## The starting design and how it sits

The target is a HEAT repeat domain-containing protein from Prolixibacteraceae, and the sequence used may be one domain of it. HEAT repeats are pairs of helices that stack side by side. The binder is a minibinder of 83 residues. All structures and binding outcomes given here are calculated by models; none has been measured in an experiment.

Target sequence: MQSNKPDKNIKAKLFSADTATVVSALNSLKEEGNVSYLPILFDLLNSNPETEIEKEIIYILSNLKIKEAAPVMVEALQAPGYDSIRKKLTTACWQNGLDYKEFFPVFVDLVIQEDWETGFEAFTVIENMETFPGREVLDPVVDEIHKALKDAGEQKRYFLHEILVLIR

Starting design: DDDEEELDRLRRRFRRVFREYIRVRRELRRYIRRRRRRRGRDPDDFNIDDLIERLREELEELLEELKELDEQIKELEREIYGD

Folding the sequences together gives this model.
């Protein structure tokens, strides 16, 4: 997904070597509704930042309100370079409470494919959904769940059974 | 056998702690959603931020117990079935 380019001044501050400058820029973004900064925040989070910086980024991601952020978050979940932050990103998804219904299969794939802790975060996103997609989306996913259940560990088995209950 | 009984006992305890972890996670989720909806309201009526933090602390404790049980289960599985 291509987003609008962020403000050059804020972007430059986010990549400063000075922690206080980075935190100041992050605080400016807390009131911002523009999704263009999200890829920069993902890159910064992925850089193993200082604890203070990490906390501010996670706070921003966990409190996103603009619905256009949902596809940007999901794109990051699927990005090959973001493996190390995938659990944190998934946690932010259920904490921000955006509508992830159209991405239901992505989160089921995370439950199946990732370790059980990351799968738990994805299960929580699914559990938070108020409605589910139509049967044309659900039916192939049900087939995937049954296939995965054949050799799923105990935690994933619990998640996958609960998902089947939620959608039936 | 003693090892199989102990494995069964560890697995049952894991399931009990796991269910409690799930319950607390669902409670935390409800309060995070209330906080989002109550933006701009006076917090003096209910200190939801304190409750959220207490629930996060409880989740950390439960997660540590789950990790310990998971490791014990894996170690015993290796002893019973391992190379």
């Amino acid at each position: 997904m291509q987003s609008n380019k962020p403000d050059k001044n804020i972007k430059a501050k986010l990549f400063s070597a000075d922690t206080a400058t980075v935190v100041s820029a992050l605080n400016s973004l807390k009131e911002e509704g523009n999704v263009s900064y999200l890829p920069i925040l993902f890159d910064l989070l992925n850089s193993n930042p200082e604890t203070e910086i990490e906390k501010e980024i996670i706070y921003i991601l966990s409190n996103l309100k603009i619905k256009e952020a949902a596809p940007v978050m999901v794109e990051a979940l699927q990005a090959p370079g973001y493996d190390s932050i995938r659990k944190k990103l998934t946690t932010a998804c259920w904490q921000n409470g955006l509508d992830y219904k159209e991405f239901f299969p992505v989160f089921v794939d995370l439950v199946i494919q990732e370790d059980w802790e990351t799968g738990f975060e994805a299960f929580t996103v699914i559990e938070n959904m108020e409605t589910f997609p139509g049967r044309e989306v659900l039916d192939p996913v049900v087939d995937e769940i049954h296939k995965a259940l054949k050799d799923a560990g105990e935690q994933k088995r619990y998640f996958l059974h609960e998902i089947l209950v939620l959608i039936r | 056998d003693d090892d199989e009984e102990e494995l069964d006992r560890l697995r049952r305890r894991f399931r009990r702690v796991f269910r409690e972890y799930i319950r607390v996670r669902r409670e935390l989720r409800r309060y995070i959603r209330r906080r989002r909806r109550r933006r701009g309201r006076d917090p003096d009526d209910f200190n939801i931020d304190d409750l959220i933090e207490r629930l996060r602390e409880e989740l950390e404790e439960l997660l540590e117990e789950l990790k310990e049980l998971d490791e014990q289960i894996k170690e015993l599985e290796r002893e019973i079935y391992g190379d």

The binder lays its first helix along the target, and its second helix adds L66, which packs on the target's W116. Along helix 1, F14, F18, Y21 and I22 meet a patch built from the target's W116, F120, Q155, Y158 and F159. Further along, L28 packs on W94 and I32 on Q95. Arginines work around these contacts: R15 pairs with the target's E154, R25 with E121, R26 with E127 and E162, and R33 with E130. R36 sits by N96 and G97, close to the like-charged K65. The surface is therefore mixed, with aromatic rings set among acidic side chains.

Each trial below is compared with the parent sequence, the best design so far, which at first is the starting design. Changes that improve on it in the prediction are carried forward; all others are dropped.

## Trial 1: F18V and I22R

Changing F18 to valine and I22 to arginine, both in helix 1, outperforms the parent sequence in silico, and both changes are carried forward. F18 packs on the target's W116, F120, Q155 and F159; the smaller V18 keeps F120 and F159 and adds Y158. I22 packs on F120 and Y158, whereas R22 packs on F120 and F123, forms salt bridges with E127 and E162, and hydrogen-bonds to Y158. A likely reason is that arginine can serve the rings and the acids together. The binder also shifts its pose, and the two changes are not separated.

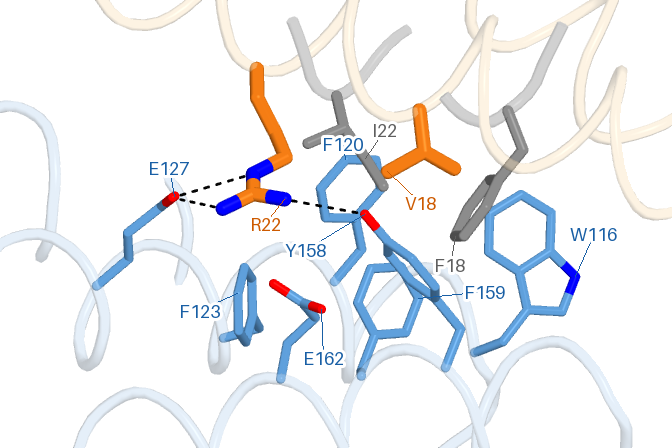
F18V and I22R on the binder, with the old side chains in gray, the new ones in orange, and the target's W116, F120, F123, E127, Y158, F159 and E162 in blue. These views use one predicted model apiece and draw its polar contacts as dashes; only those that persist from model to model count as bonds in the text.

## Trial 2: R22M and L66Q

Replacing R22 with methionine and, in helix 2, L66 with glutamine is computed to be unfavorable, so the parent sequence stays. Before the changes, R22 pairs with the target's E127 and E162 and L66 packs on W116. Afterward the model does not settle on a reliable placement for either residue, so new contacts cannot be read. Methionine has no charge to offer the two glutamates, and glutamine is more polar than the leucine beside W116; either could contribute.

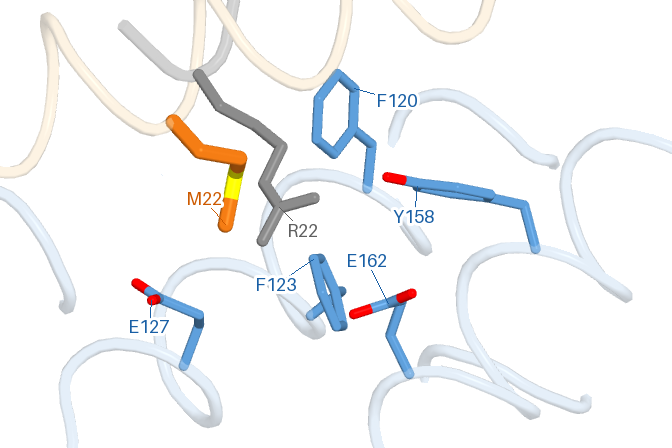
R22M on the binder, near the target's F120, F123, E127, Y158 and E162.

## Trial 3: I32R and N47R

With I32 in helix 1 and N47 in helix 2 both changed to arginine, the design is computed to be more favorable than the parent sequence, and both changes are kept. The contacts do not explain the gain. I32 packs on the target's Q95, while R32 makes only light contact with S62 and Q95. Position 47 has no lasting contact with the target before or after. Credit therefore cannot be assigned to either arginine.

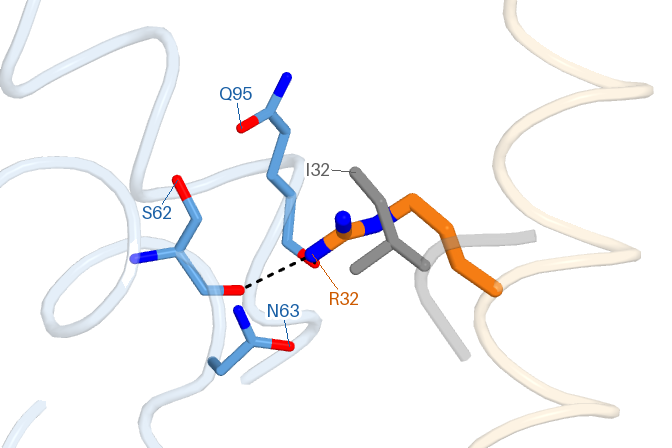
I32R on the binder, near the target's S62, N63 and Q95.

## Trial 4: R32L

Changing R32 to leucine is computed to be neutral: the design performs level with the parent sequence, which keeps its arginine. R32 only grazes the target's S62 and Q95, while L32 packs on Q95. Since this change is made alone, it shows that an uncharged side chain is tolerated here in the prediction. A plausible reading is that a long side chain can cover Q95 with or without a charge.

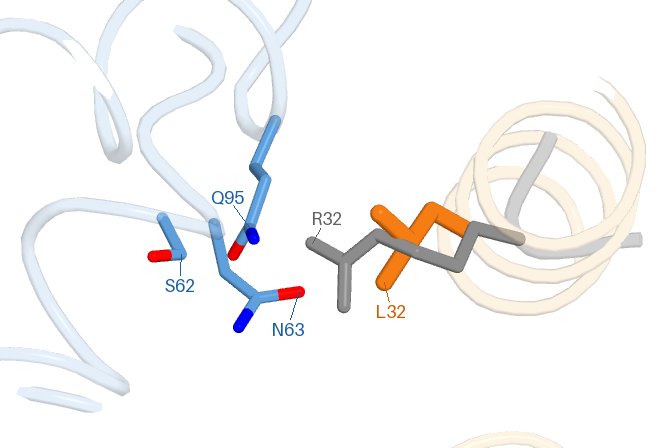
R32L on the binder, near the target's S62, N63 and Q95.

## Trial 5: R19V and R22T

Two helix 1 arginines change, R19 to valine and R22 to threonine, and the pair is expected to hurt binding badly; neither is kept. Position 19 touches the target's Y158 only lightly in both versions. Position 22 changes much more. R22 packs on F120, F123 and E162, bridges E127 and E162, and hydrogen-bonds to Y158, while T22 merely grazes F120, F123 and E127. Threonine is probably too short to replace those contacts, although L66 gains packing on F120.

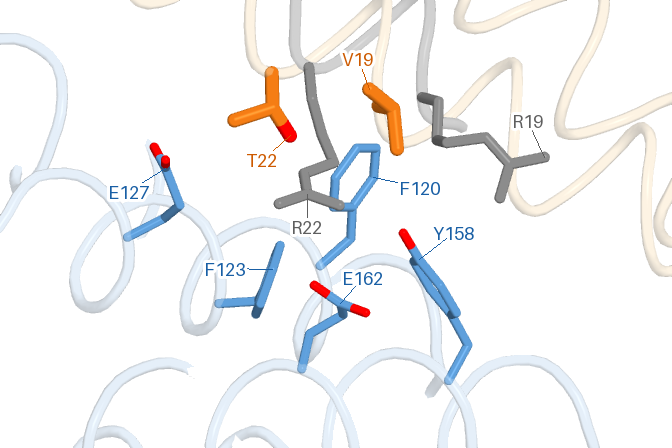
R22T and R19V on the binder, near the target's F120, F123, E127, Y158 and E162.

## Trial 6: V18Y and R25E

V18 becomes tyrosine and R25 becomes glutamate, both in helix 1, and the result underperforms the parent sequence in silico by a wide margin. The parent sequence is unchanged. V18 packs on the target's F120, Y158 and F159; R25 packs on W94, bridges E121 and hydrogen-bonds to T124. The model gives no dependable position for either replacement. Glutamate at 25 would bring a negative charge toward the target's E121, which may be part of the cost, but the changes are not tested apart.

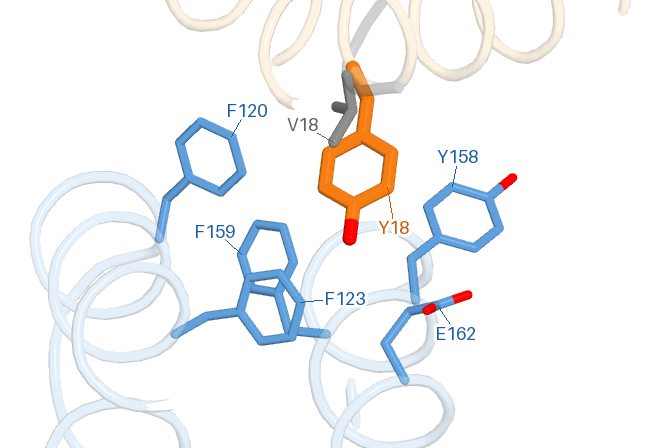
V18Y on the binder, near the target's F120, F123, Y158, F159 and E162.

## Trial 7: R22D and R36L

Placing aspartate at position 22 and leucine at position 36 is computed to be strongly unfavorable, and both changes are dropped. R22's salt bridges with the target's E127 and E162 disappear, and D22 instead sits close to E127, which carries the same charge. That repulsion is a likely contributor. Near the far end of helix 1, R36 lightly touches N63, K65 and Q95, while L36 packs on N63. V18 also loses its packing on the target's F159.

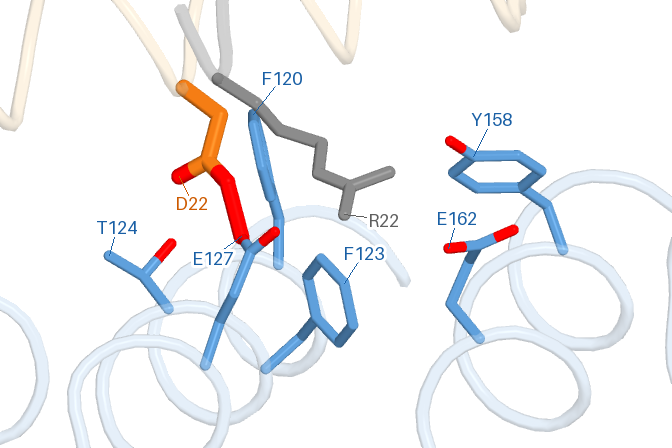
R22D on the binder, near the target's F120, F123, T124, E127, Y158 and E162.

## Trial 8: K67R

Changing K67, in helix 2, to arginine outperforms the parent sequence in silico, and R67 is carried forward. K67 only brushes the target's E117. R67 packs on E117 and forms a salt bridge with it, while also lying near K87, a target residue of like charge. The change stands alone, so the predicted gain belongs to it. The firmer pairing with E117 probably outweighs the nearby positive charge.

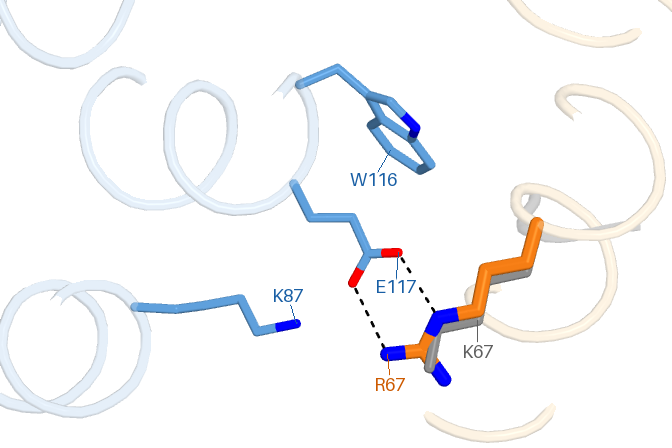
K67R on the binder, near the target's K87, W116 and E117.

## Trial 9: R25Y and L66M

Tyrosine replaces R25 in helix 1 and methionine replaces L66 in helix 2; together they are expected to hurt binding badly, and the parent sequence stands. Y25 still packs on the target's W94 and T124 and adds packing and a hydrogen bond with N128, but the salt bridge with E121 and the hydrogen bond to T124 are gone. M66 keeps W116 and adds F120. Nearby, R22 loses its packing on F120 and its hydrogen bond to Y158. An uncharged ring cannot pair with E121, which may explain part of the drop.

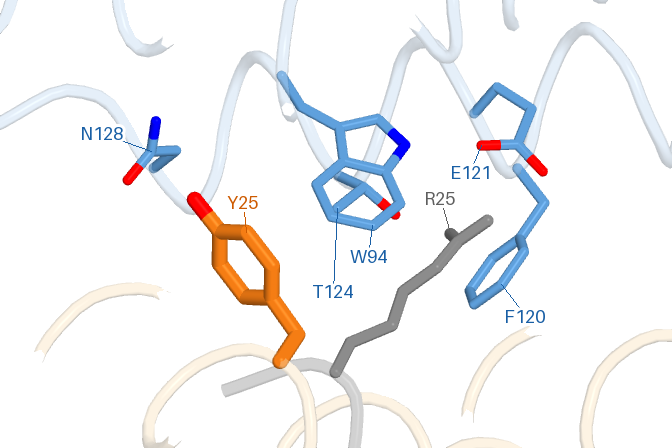
R25Y on the binder, near the target's W94, F120, E121, T124 and N128.

## Trial 10: R22I

Returning position 22 to isoleucine, its identity in the starting design, is computed to be far less favorable than the parent sequence, so R22 remains. I22 packs only on the target's F123. It loses R22's packing on F120, its salt bridges with E127 and E162, and its hydrogen bond to Y158. R25 also loses its salt bridge with E121, while L66 gains packing on F120. With only one change made, the drop belongs to R22I, and the combined loss of packing and charge pairing is a plausible cause.

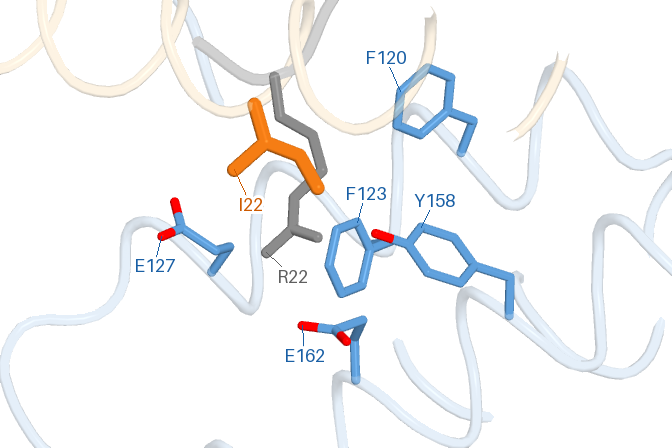
R22I on the binder, near the target's F120, F123, E127, Y158 and E162.

## Trial 11: R15F and R29V

R15 changes to phenylalanine and R29 to valine, both in helix 1, and the pair is computed to be more favorable than the parent sequence; both are carried forward. R15 bridges the target's E154 and packs on Y158. F15 gives up the bridge but packs on E154, Q155 and Y158. R29 packs on N128, and V29 adds W94. These nonpolar side chains probably suit the neighboring rings, though the gain cannot be divided between them. R22, R26 and L28 also gain packing.

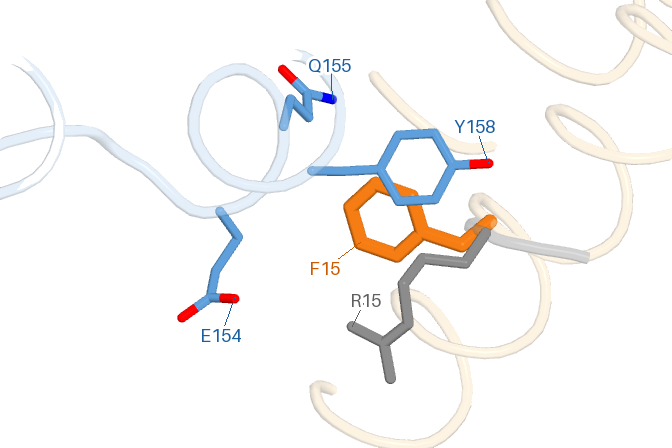
R15F on the binder, near the target's E154, Q155 and Y158.

## Trial 12: R22D and L28A

Aspartate at position 22 and alanine at position 28 underperform the parent sequence in silico by a wide margin, and neither is kept. As before, D22 loses the pairings with the target's E127 and E162 and lies near the like-charged E127. L28 packs on W94, but A28 has no lasting contact, presumably because its side chain is too small. R25 swaps its bridge from E121 to E127, and Y21 gains a hydrogen bond to E121. The changes arrive together, so their costs cannot be separated.

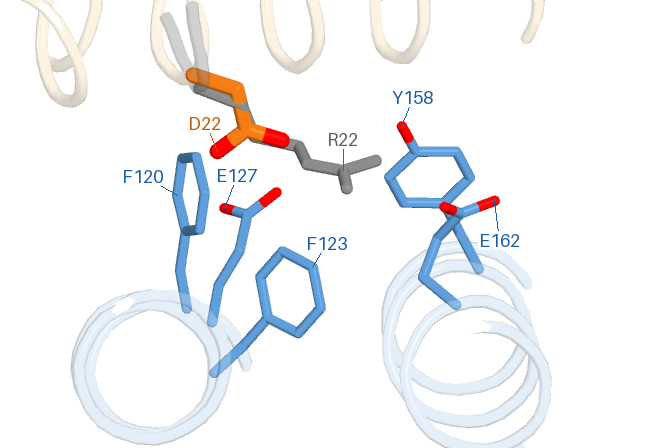
R22D on the binder, near the target's F120, F123, E127, Y158 and E162.

## Trial 13: Y21V and R22L

Changing the neighbors Y21 to valine and R22 to leucine leaves the computed outcome about even with the parent sequence, which is retained. V21 still packs on the target's F120, as Y21 does. L22 keeps packing on F120 and F123 but loses the contacts with E127, Y158 and E162. L66 gains F120, while R67 loses its packing on E117. The contacts do not settle why this pair holds level when R22I falls so far; keeping F120 covered may help.

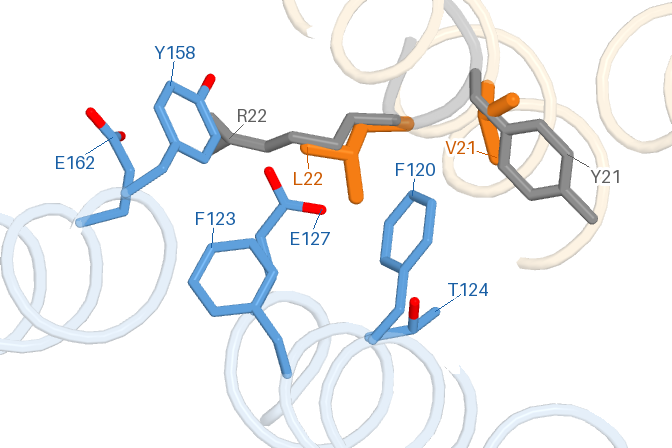
R22L and Y21V on the binder, near the target's F120, F123, T124, E127, Y158 and E162.

## Trial 14: R22F and R32Q

Phenylalanine at position 22 with glutamine at position 32 is computed to be strongly unfavorable, and the parent sequence keeps both arginines. F22 packs on the target's F120, F123 and F159 but loses the salt bridges with E127 and E162. V18 no longer packs on F159, so the bulky ring may crowd its neighbor. In the current parent sequence, R32 hydrogen-bonds to N63 and to the backbone of S62 and Q95; Q32 has no steady contact. Either change could carry the cost.

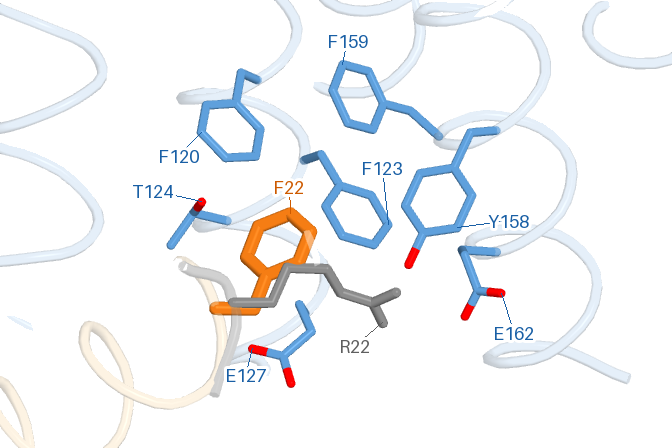
R22F on the binder, near the target's F120, F123, T124, E127, Y158, F159 and E162.

## Trial 15: R32I and R36E

R32 becomes isoleucine and R36 becomes glutamate, and the pair is expected to hurt binding; both are dropped. I32 only skims the target's Q95, losing the hydrogen bonds R32 makes around S62, N63 and Q95. R36 hydrogen-bonds to the backbone of Q95 and N96 and packs on N96. E36 instead packs on K65 and forms a salt bridge with it. That new pairing seems not to repay the lost hydrogen bonds, though the two changes are not isolated.

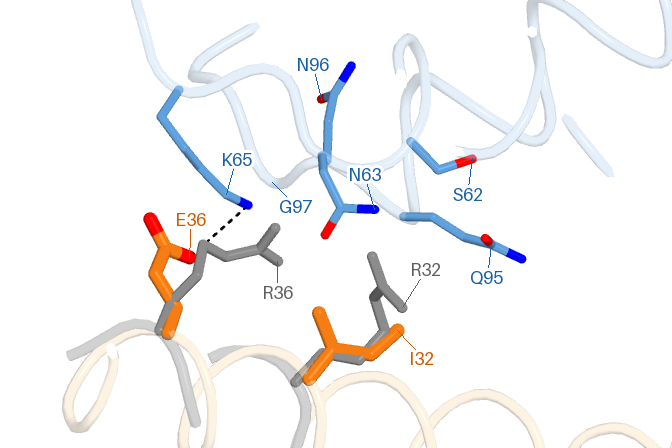
R36E and R32I on the binder, near the target's S62, N63, K65, Q95, N96 and G97.

## Trial 16: D8A

Changing D8, near the start of helix 1, to alanine is computed to make essentially no difference, and the parent sequence keeps D8. Neither side chain has a steady contact with the target. The likely reason for the flat outcome is simply that position 8 lies outside the interface.

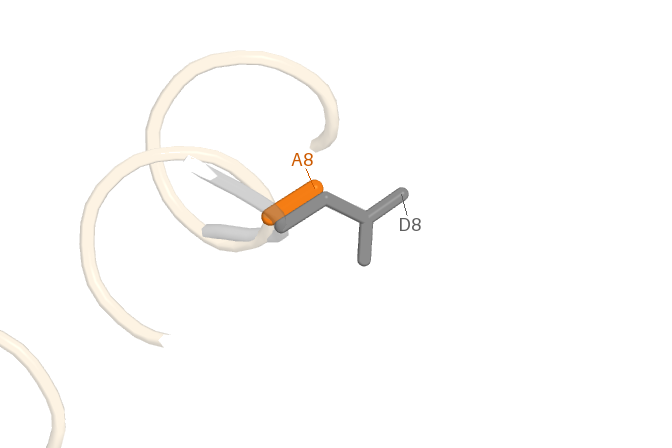
D8A on the binder, with no target residue close enough to be drawn.

## Trial 17: F14Y and V18W

With F14 changed to tyrosine and V18 to tryptophan, the design is computed to be far less favorable than the parent sequence, so both changes are dropped. F14 packs on the target's W116 and Q155; Y14 keeps Q155, adding a hydrogen bond, but loses W116. W18 holds F120, Y158 and F159 and adds F123. However, R22 loses its packing on F120 and R33 its salt bridge with E130. The larger W18 may crowd R22, but the blame cannot be divided.

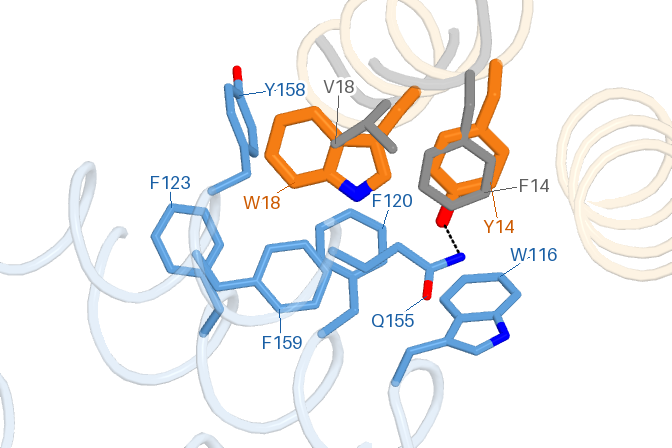
V18W and F14Y on the binder, near the target's W116, F120, F123, Q155, Y158 and F159.

## Trial 18: L63K

Changing L63, in helix 2, to lysine performs on a par with the parent sequence in silico, and L63 stays. L63 touches the target's E117 only faintly, and K63 makes no lasting contact, despite a charge that could suit a glutamate. Around it, R25 gains packing on F120, while R67 loses packing on E117 and R36 a hydrogen bond to the backbone of Q95. Position 63 probably sits too far out to matter much.

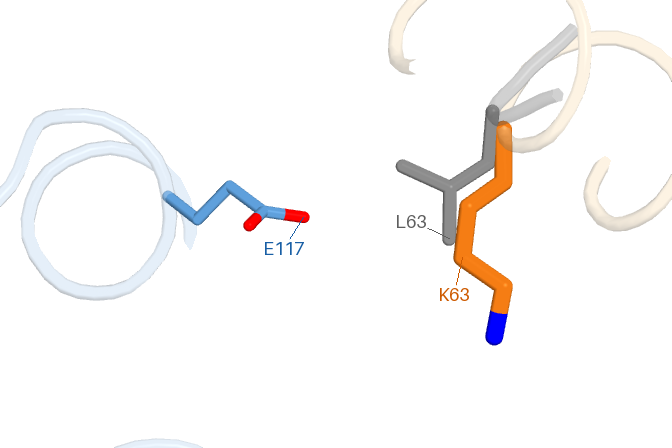
L63K on the binder, near the target's E117.

## The final design

The overall best is the parent sequence set in trial 11. It carries F15, V18, R22, V29, R32, R47 and R67, and it is computed to be far more favorable than the starting design, with a confidently predicted interface.

Final design: DDDEEELDRLRRRFFRVVREYRRVRRELVRYRRRRRRRRGRDPDDFRIDDLIERLREELEELLEELRELDEQIKELEREIYGD

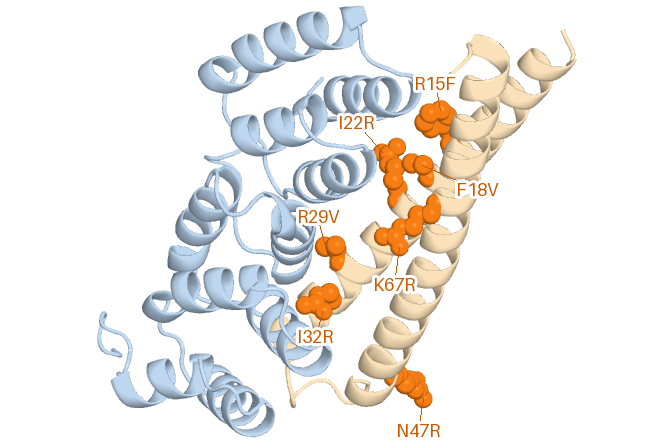
The whole final complex, with the target in pale blue, the binder in pale orange, and the side chains that differ from the starting design shown as orange spheres.

## What this target wants from a binder

The predictions favor a helix whose nonpolar side chains meet the target's rings while its arginines reach the surrounding acids. F14, F15, V18 and Y21 cover the patch around W116, F120, Y158 and F159, and L28 and V29 cover W94. At position 18, valine is the safer choice: tyrosine and tryptophan both appear in strongly unfavorable pairs, though never alone.

Position 22 is the most tested. Arginine packs on F120 and F123 and pairs with E127 and E162. Isoleucine alone is far worse in the prediction, and threonine, aspartate and phenylalanine all appear in far worse pairs. Leucine, alongside Y21V, holds level, so a positive charge is favored but not shown to be essential. Aspartate, set beside E127, is best avoided.

R25 pairs with E121, and the pairs that replace it with glutamate or tyrosine fare far worse. In helix 2, arginine at 67 has the clearest individual support, through E117, while L66 covers W116 and has no better replacement among the pairs tried. At position 32, arginine and leucine are predicted to be equally good. R36 reaches the backbone of Q95 and N96, and neither pair that replaces it does well. Positions 8 and 63 appear free to vary, at least for the single changes tried.